# Sequence changes in a minibinder against a Parcubacteria transcriptional regulator

The target is a two-component transcriptional regulator of the winged helix family, from the Parcubacteria group.

Target sequence: MKQHTVALIEDDRSLSDILAAELKKAGLVAHQGFNGEEGLKLIESHKPDLILLDITMPKMDGIAMLRELRKREDGKRQTPVFVLTNLDDFGKIAEATELGALGYLQKSEWHLDDVIKKVKETLGISS

Starting binder sequence: SDELERELKAIAEEYEEEHPDLEIEVEARESEEEDGPVVYFKFTARYKGGGPLKRIIRVTPKTSSEEVKRRARDFIELFLSL

Backbone model:
């Protein structure tokens, strides 16, 4: 049975650790990147089935990472991306949509169980 | 524009009528940017009792109304498929 892999690109280490633990409890493999450069490297190395991406990381914003990812994926299947953010920057959020993100999840509005459920649904994993 | 916003809300209402627990909110924010006026449309989709999924569409004078309506339907169809 294939174990699905999620890349979690989030610079808040406490939140990242909590999300990774919940993903693992749900039977998923989680690889954590804490900036855009780490994100691109782990995506290349692990070929995740889905990406959870914070678009406001301090050293390399998530939009820059997503743009580079889509350039590398040119002519190939785009890896599914959900944006996680509390960002109130409509321009950056809309740009993520233009780069093929499926949608965004506002961190203040989601319980951790809801995020895990959305990930599993997107991957086609039954309850 | 006000007309496009009303059309997007009408699209949302069409889906809500067909899907009893579906809730869709459409919000507009106007902005004056370096290249001219922009309207952002924020779509929020949720089932009652569930967490929302959102998408924001940037609309300029070059963006056709039909393209925006297509994108709105695409987002709602995505949400329903999850």
């Amino acid at each position: 049975m294939k174990q699905h892999t999620v890349a979690l690109i989030e610079d808040d280490r406490s939140l990242s650790d909590i999300l990774a633990a919940e993903l693992k409890k749900a039977g998923l493999v989680a690889h954590q990147g804490f900036n855009g450069e780490e994100g691109l490297k782990l995506i290349e190395s692990h070929k995740p089935d889905l990406i959870l991406l914070d678009i406001t990381m301090p050293k390399m914003d998530g939009i820059a990472m997503l743009r580079e990812l889509r350039k590398r994926e040119d002519g190939k299947r785009q890896t599914p991306v959900f944006v996680l953010t509390n960002l109130d920057d409509f321009g950056k959020i809309a740009e993520a949509t233009e780069l093929g993100a499926l949608g965004y999840l506002q961190k203040s509005e989601w319980h951790l169980d809801d995020v895990i459920k959305k990930v599993k649904e997107t991957l086609g994993i039954s309850s | 524009s006000d007309e496009l916003e009303r059309e997007l809300k009408a699209i949302a209402e069409e889906y809500e009528e067909e899907h009893p627990d579906l809730e869709i909110e459409v919000e507009a924010r106007e902005s004056e940017e370096e290249d001219g006026p922009v309207v952002y449309f924020k779509f929020t989709a949720r089932y009652k009792g569930g967490g929302p999924l959102k998408r924001i569409i940037r609309v300029t004078p070059k963006t056709s109304s039909e393209e925006v309506k297509r994108r709105a339907r695409d987002f709602i169809e995505l949400f329903l498929s999850l």

All structures and effects on binding described here are computed, not measured.

## Step 1: L53Y + I56L

L53Y + I56L is predicted to impair binding severely. Both positions lie in the binder's third strand, where Leu53 rests against target Phe82, Gly103 and Leu105, and Ile56 against target Phe90, Ile93, Ala94 and Tyr104. The mutant cannot be placed reliably on the target. A bulky ring or altered branching may disturb this close fit.

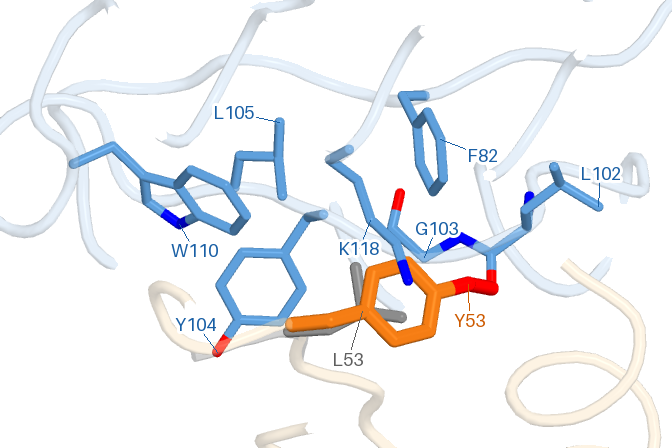
L53Y near target Phe82, Gly103 and Leu105, with the old side chain gray, the new one orange and target residues blue. The close-ups each come from a single predicted structure, whose polar contacts are dashed; only those that persist from model to model count as bonds in the text.

## Step 2: R29N + L53N

Computed binding goes down with R29N + L53N. In the first strand, Asn29 still touches target Phe90 but loses the arginine's salt bridge to Asp88. Asn53 hydrogen-bonds to the backbone of target Tyr104 while giving up Phe82 and Gly103, plausibly a poor exchange on a nonpolar surface.

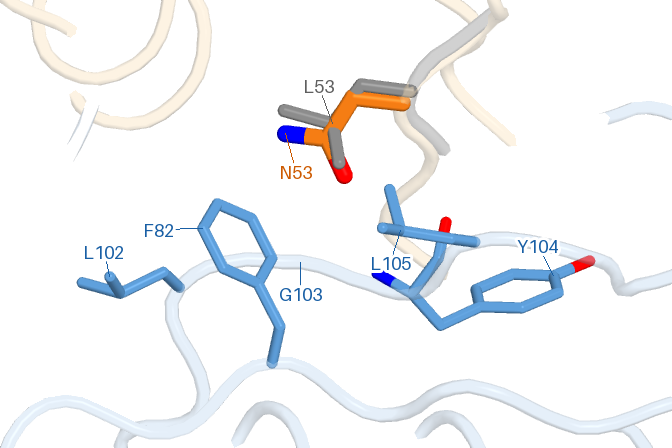
L53N beside target Phe82, Gly103, Tyr104 and Leu105.

## Step 3: K54Q + I56D

K54Q + I56D is predicted to diminish binding sharply, leaving no trustworthy model of the complex. Binder Lys54 pairs its backbone with target Tyr104, hydrogen-bonds to Gln106 and forms a salt bridge with Glu109. Glutamine lacks the charge for that bridge, and aspartate at 56 would bury a charge among hydrophobic residues. Either could be costly.

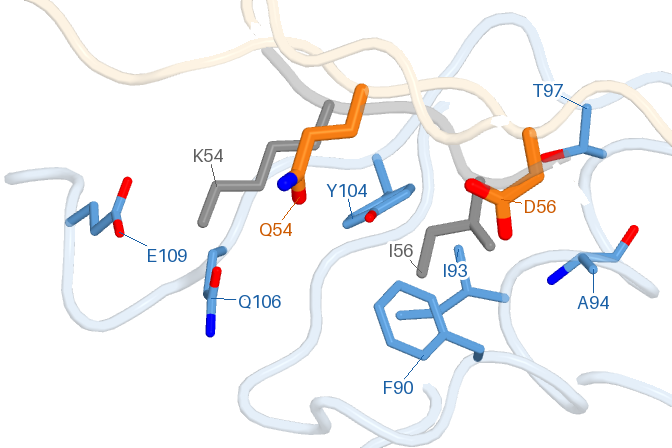
K54Q and I56D with target Phe90, Ile93, Tyr104 and Glu109.

## Step 4: G51P + I56V

G51P + I56V is predicted to improve binding, and both mutations are carried forward. In the loop before the third strand, Gly51 only grazes target Trp110, whereas Pro51 lies against Trp110 and Asp114 and may stiffen the loop. Val56 loses target Tyr104 but keeps Phe90, Ile93, Ala94 and a backbone hydrogen bond to Thr97. The separate contributions are unresolved.

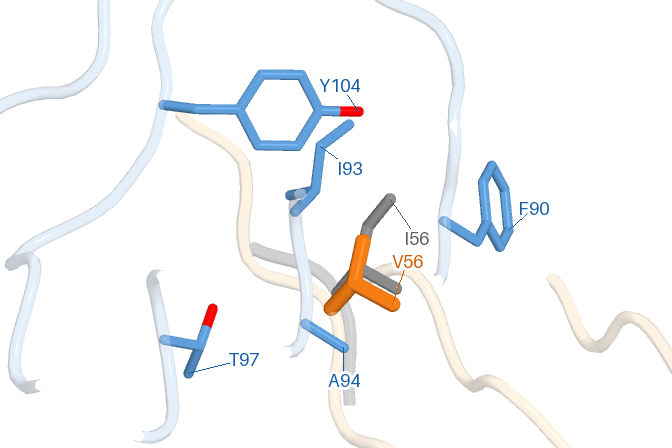
I56V among target Phe90, Ile93, Ala94, Thr97 and Tyr104.

## Step 5: R29K + R71N

Computed binding holds steady with R29K + R71N, and the pair is not retained. Lys29 touches target Phe90 as arginine does. In the second helix, Asn71 loses the salt bridge to target Glu98, but binder Arg58 takes it over, which may compensate.

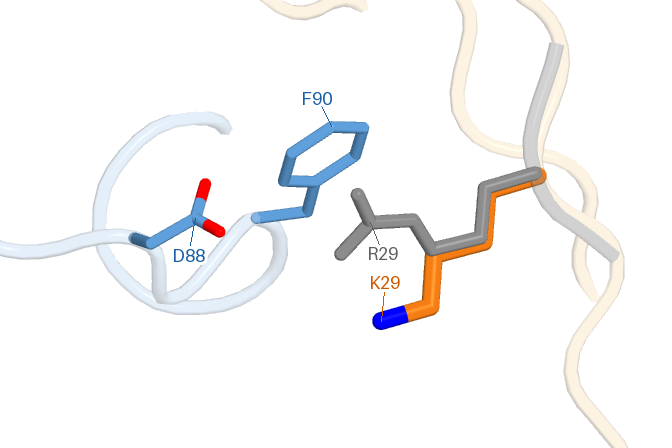
R29K beside target Asp88 and Phe90.

## Step 6: R29A + P51M

Relative to the best design so far, R29A + P51M is predicted to impair binding. Ala29 still meets target Phe90, and Met51 extends its reach to target Leu105, Val115 and Lys118. However, binder Pro52 loses its backbone hydrogen bond to Trp110, and Arg71 its salt bridge. The longer side chain may displace the loop.

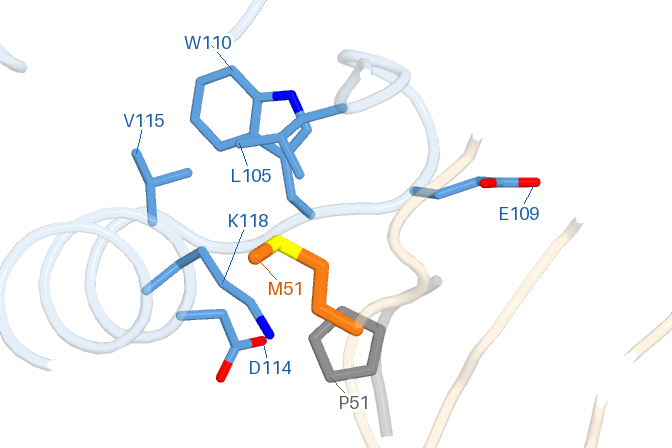
M51, from P51M, near target Leu105, Trp110, Asp114, Val115 and Lys118.

## Step 7: R29F + P51Y

R29F + P51Y lowers computed binding. Phe29 keeps the contact with target Phe90, while Tyr51 adds target Leu105, Glu109 and a hydrogen bond to the Gln106 backbone. Binder Pro52 loses both Glu109 and its bond to Trp110, again suggesting that bulk at 51 comes at its neighbor's expense.

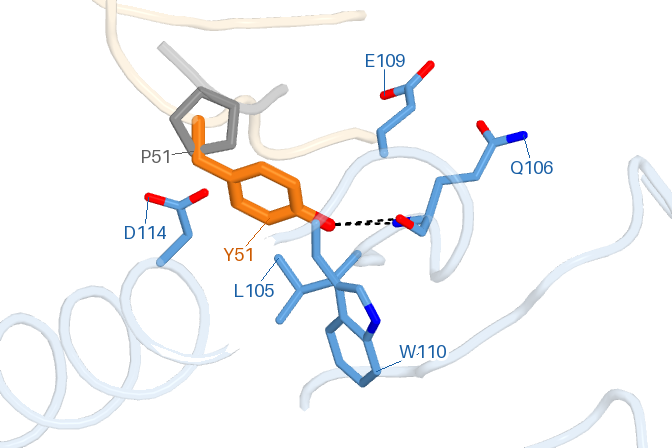
P51Y near target Leu105, Gln106, Glu109 and Trp110.

## Step 8: K42M + L82I

K42M + L82I leaves predicted binding essentially unchanged and is set aside. In the second strand, methionine lies against target Phe90 much as lysine does, so the charge seems dispensable. At the binder's C-terminus, Ile82 keeps target Phe82 and Thr122 and adds Lys118, without evident benefit.

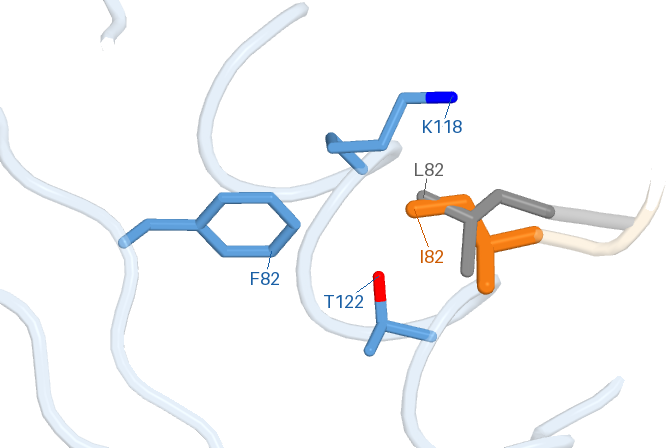
L82I with target Phe82, Lys118 and Thr122.

## Step 9: L53A + F79N

Computed binding falls steeply with L53A + F79N. Ala53 gives up target Phe82 and Gly103 and merely brushes nearby residues. In the second helix, Asn79 gains a hydrogen bond to target Lys118, but binder Leu82 loses its contacts. Removing both hydrophobic side chains probably hollows out this region, and Phe79, despite having no persistent target contact, may support the binder's fold.

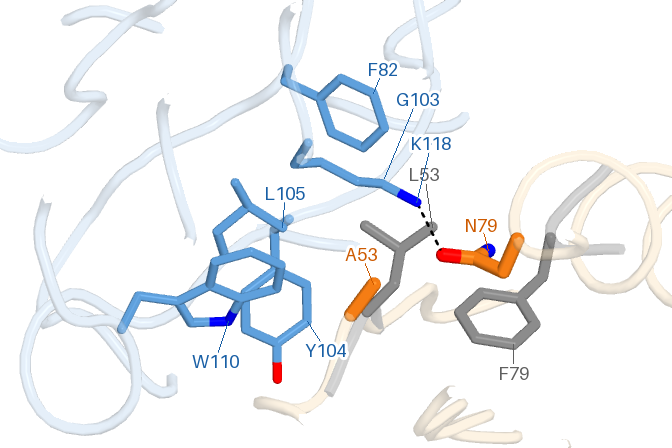
L53A and F79N near target Phe82, Gly103, Leu105 and Lys118.

## Step 10: K42R + P51G

K42R + P51G makes little difference to computed binding and is not adopted. Arg42 keeps target Phe90 and adds packing and a hydrogen bond with Tyr104, while Gly51 lets go of target Trp110 and Asp114. The effects may cancel, or the proline may contribute little.

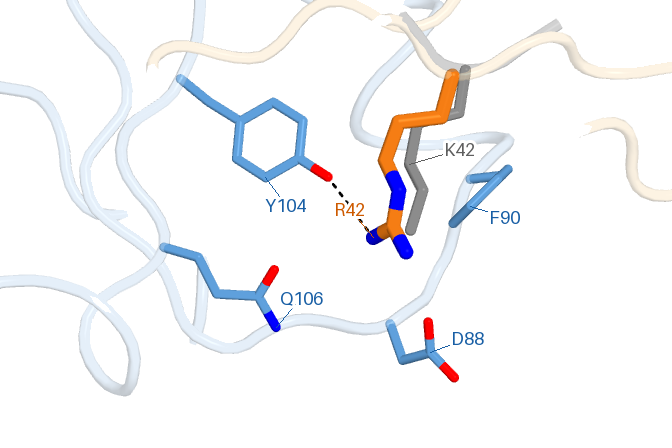
K42R beside target Phe90 and Tyr104.

## Step 11: K42N + L78F

K42N + L78F is predicted to boost binding, giving a new best design so far. Asn42 stays against target Phe90 and hydrogen-bonds to Tyr104. In the second helix, Phe78 spans target Leu102 and Phe82, where leucine reaches only Leu102. Binder Glu27 also meets Phe90, and Val56 reaches Tyr104. Added aromatic packing and the new bond plausibly outweigh the losses, which include Lys54's bond to target Gln106 and Arg71's salt bridge.

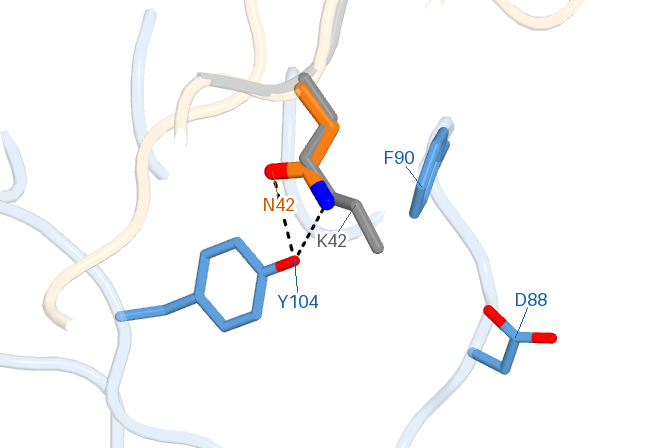
K42N beside target Asp88, Phe90 and Tyr104.

## Step 12: E27D + K54Y

E27D + K54Y is predicted to impair binding greatly. The shorter Asp27, in the first strand, no longer reaches target Phe90. Tyr54 preserves the backbone pairing with target Tyr104 but replaces the Glu109 salt bridge with a hydrogen bond, and binder Pro52 loses Glu109. As in step 3, the positive charge at 54 may be missed.

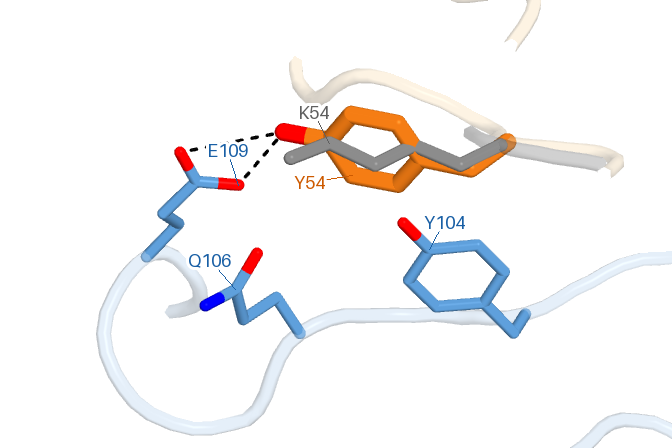
K54Y with target Tyr104, Gln106 and Glu109.

## Step 13: Y40T + N42Q

With Y40T + N42Q, computed binding goes down. In the second strand, Tyr40 covers target Phe90, Gly91 and Ala94, whereas threonine reaches only Phe90. Gln42 reproduces the asparagine's contacts, so the missing ring is the likelier cause.

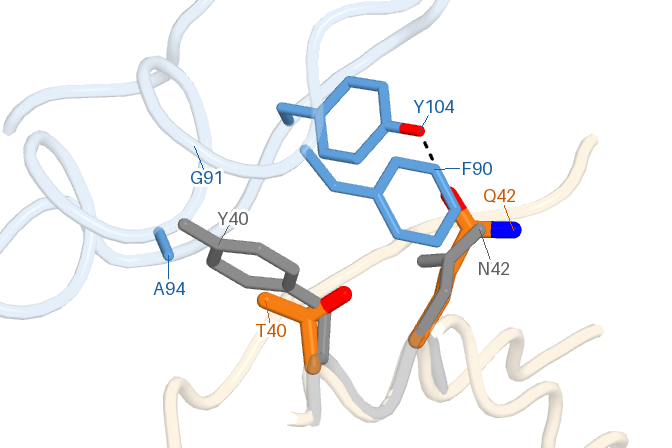
Y40T and N42Q near target Phe90, Gly91, Ala94 and Tyr104.

## Step 14: R29W + V56M

R29W + V56M has no appreciable effect on predicted binding and is not kept. Trp29 touches target Phe90 but forfeits the Asp88 salt bridge present in the best design so far. Met56 retains valine's contacts except target Tyr104, suggesting that this site accepts more than one nonpolar shape.

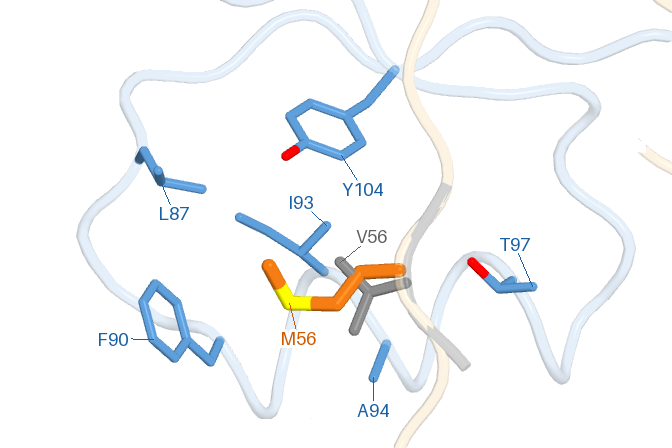
V56M among target Phe90, Ile93, Ala94 and Tyr104.

## Step 15: R29M + R55H

R29M + R55H is predicted to diminish binding substantially. Met29 loses the salt bridge to target Asp88. In the third strand, His55 stays against target Thr97 but lacks arginine's hydrogen bond to the Leu102 backbone. Because step 14 tolerates losing the Asp88 bridge, position 55 is the stronger suspect.

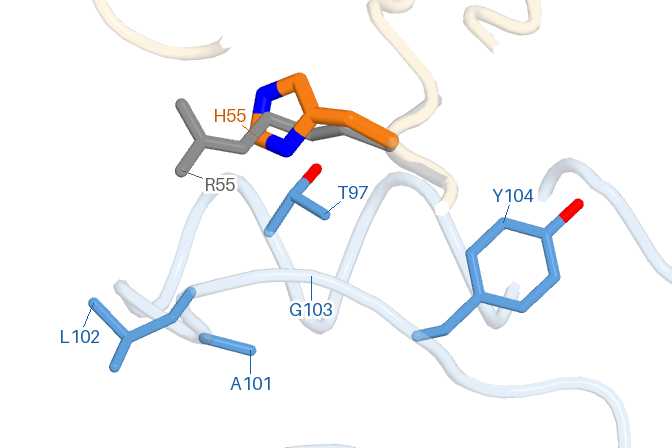
R55H near target Thr97, Ala101 and Leu102.

## Step 16: E27L + F75L

Computed binding drops markedly with E27L + F75L. Leu27 loses target Phe90, and Leu75, in the second helix, loses a faint contact with target Leu102. Binder Arg29 and Asn42 also lose their polar links to Asp88 and Tyr104, and Val56 leaves Phe90. The small direct losses hardly explain the outcome, and a wider shift may be responsible.

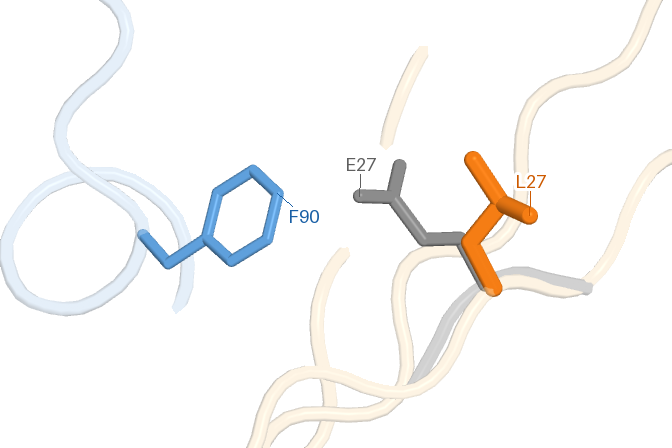
E27L near target Phe90.

## Step 17: T44S + G50E

T44S + G50E is predicted to improve binding, and both mutations are retained. Neither threonine nor serine at 44, in the second strand, makes lasting target contact. Glu50 forms a salt bridge with target Lys117 from a previously unengaged loop position. This charge pairing is the likely source of the gain, although it is not tested alone.

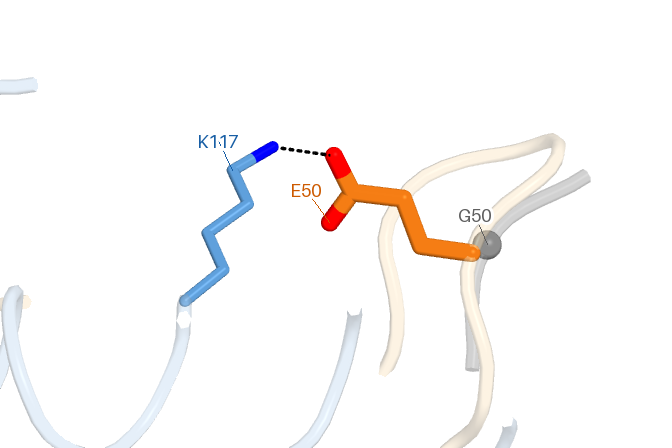
G50E beside target Lys117.

## Step 18: P51N + R58L

P51N + R58L reduces computed binding. Asn51 keeps target Trp110 and hydrogen-bonds to Asp114 and the Glu109 backbone, but binder Pro52 loses its packing against Glu109. In the third strand, Leu58 gives up arginine's marginal contact with target Glu98. Exposed hydrogen bonds may not repay a disturbed loop.

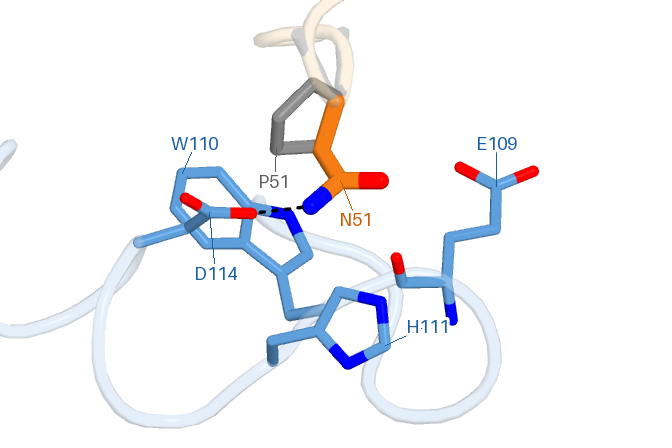
P51N near target Glu109, Trp110 and Asp114.

## Step 19: F75H + L82F

F75H + L82F is predicted to impair binding. His75 grazes target Thr97 instead of Leu102. The new terminal phenylalanine abandons target Lys118 and Thr122 for target Phe82, which binder Phe78 then loses, so the rings may compete. Binder Glu50 gains a salt bridge to target Lys118 but approaches the like-charged Glu121, and Val56 loses its bond to Thr97.

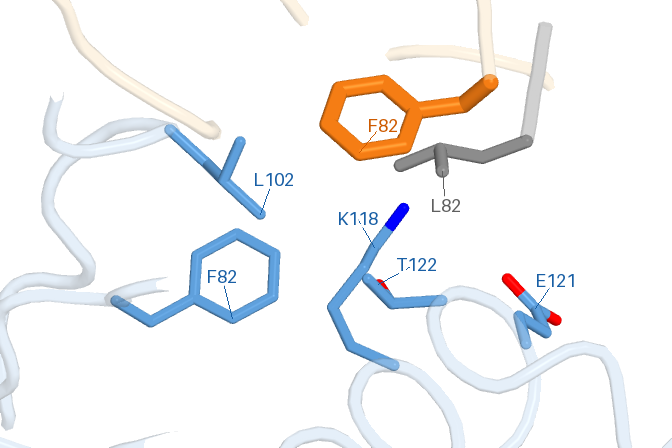
L82F near target Phe82, Lys118 and Thr122.

## The final design

The best design overall comes from step 17 and carries K42N + T44S + G50E + G51P + I56V + L78F. Its predicted binding is far better than that of the starting design, and its interface is modelled with confidence.

Final binder sequence: SDELERELKAIAEEYEEEHPDLEIEVEARESEEEDGPVVYFNFSARYKGEPPLKRVIRVTPKTSSEEVKRRARDFIEFFLSL

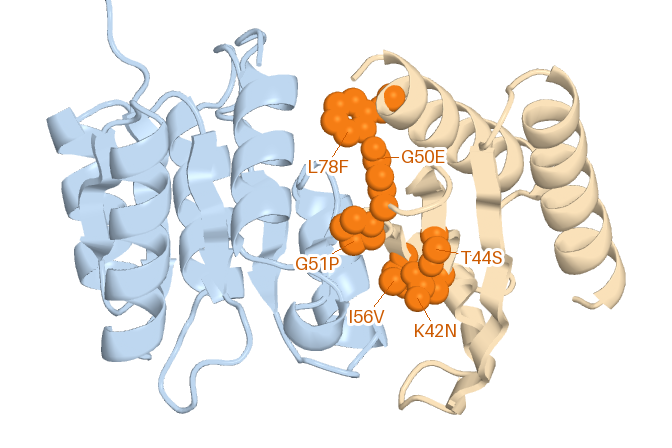
The final complex, with the target pale blue, the binder pale orange and side chains that differ from the start as orange spheres.

## What the target asks of a binder

The predictions favor a binder whose third strand pairs with target Tyr104 and presents nonpolar side chains: leucine at 53 toward target Phe82 and Gly103, and valine, or perhaps methionine, at 56 toward Phe90, Ile93 and Ala94. Between them, Lys54 supplies a positive charge for target Glu109, and Arg55 reaches the Leu102 backbone.

Around target Phe90, the models prefer binder Tyr40, Glu27 and a hydrogen-bonding residue such as Asn42, while position 29 appears more flexible. Binder Phe78 suits target Phe82 and Leu102, alongside an aliphatic residue at the C-terminus. In the loop, they favor Glu50 opposite target Lys117 and a compact Pro51 that leaves Pro52 against Glu109 and Trp110.

Because every mutation is tested in a pair, individual preferences remain inferences. The predictions nonetheless argue against small, polar or bulky replacements at 53, a charge at 56, loss of the basic residues at 54 and 55, large side chains at 51, and removal of the rings at 40, 75 and 79.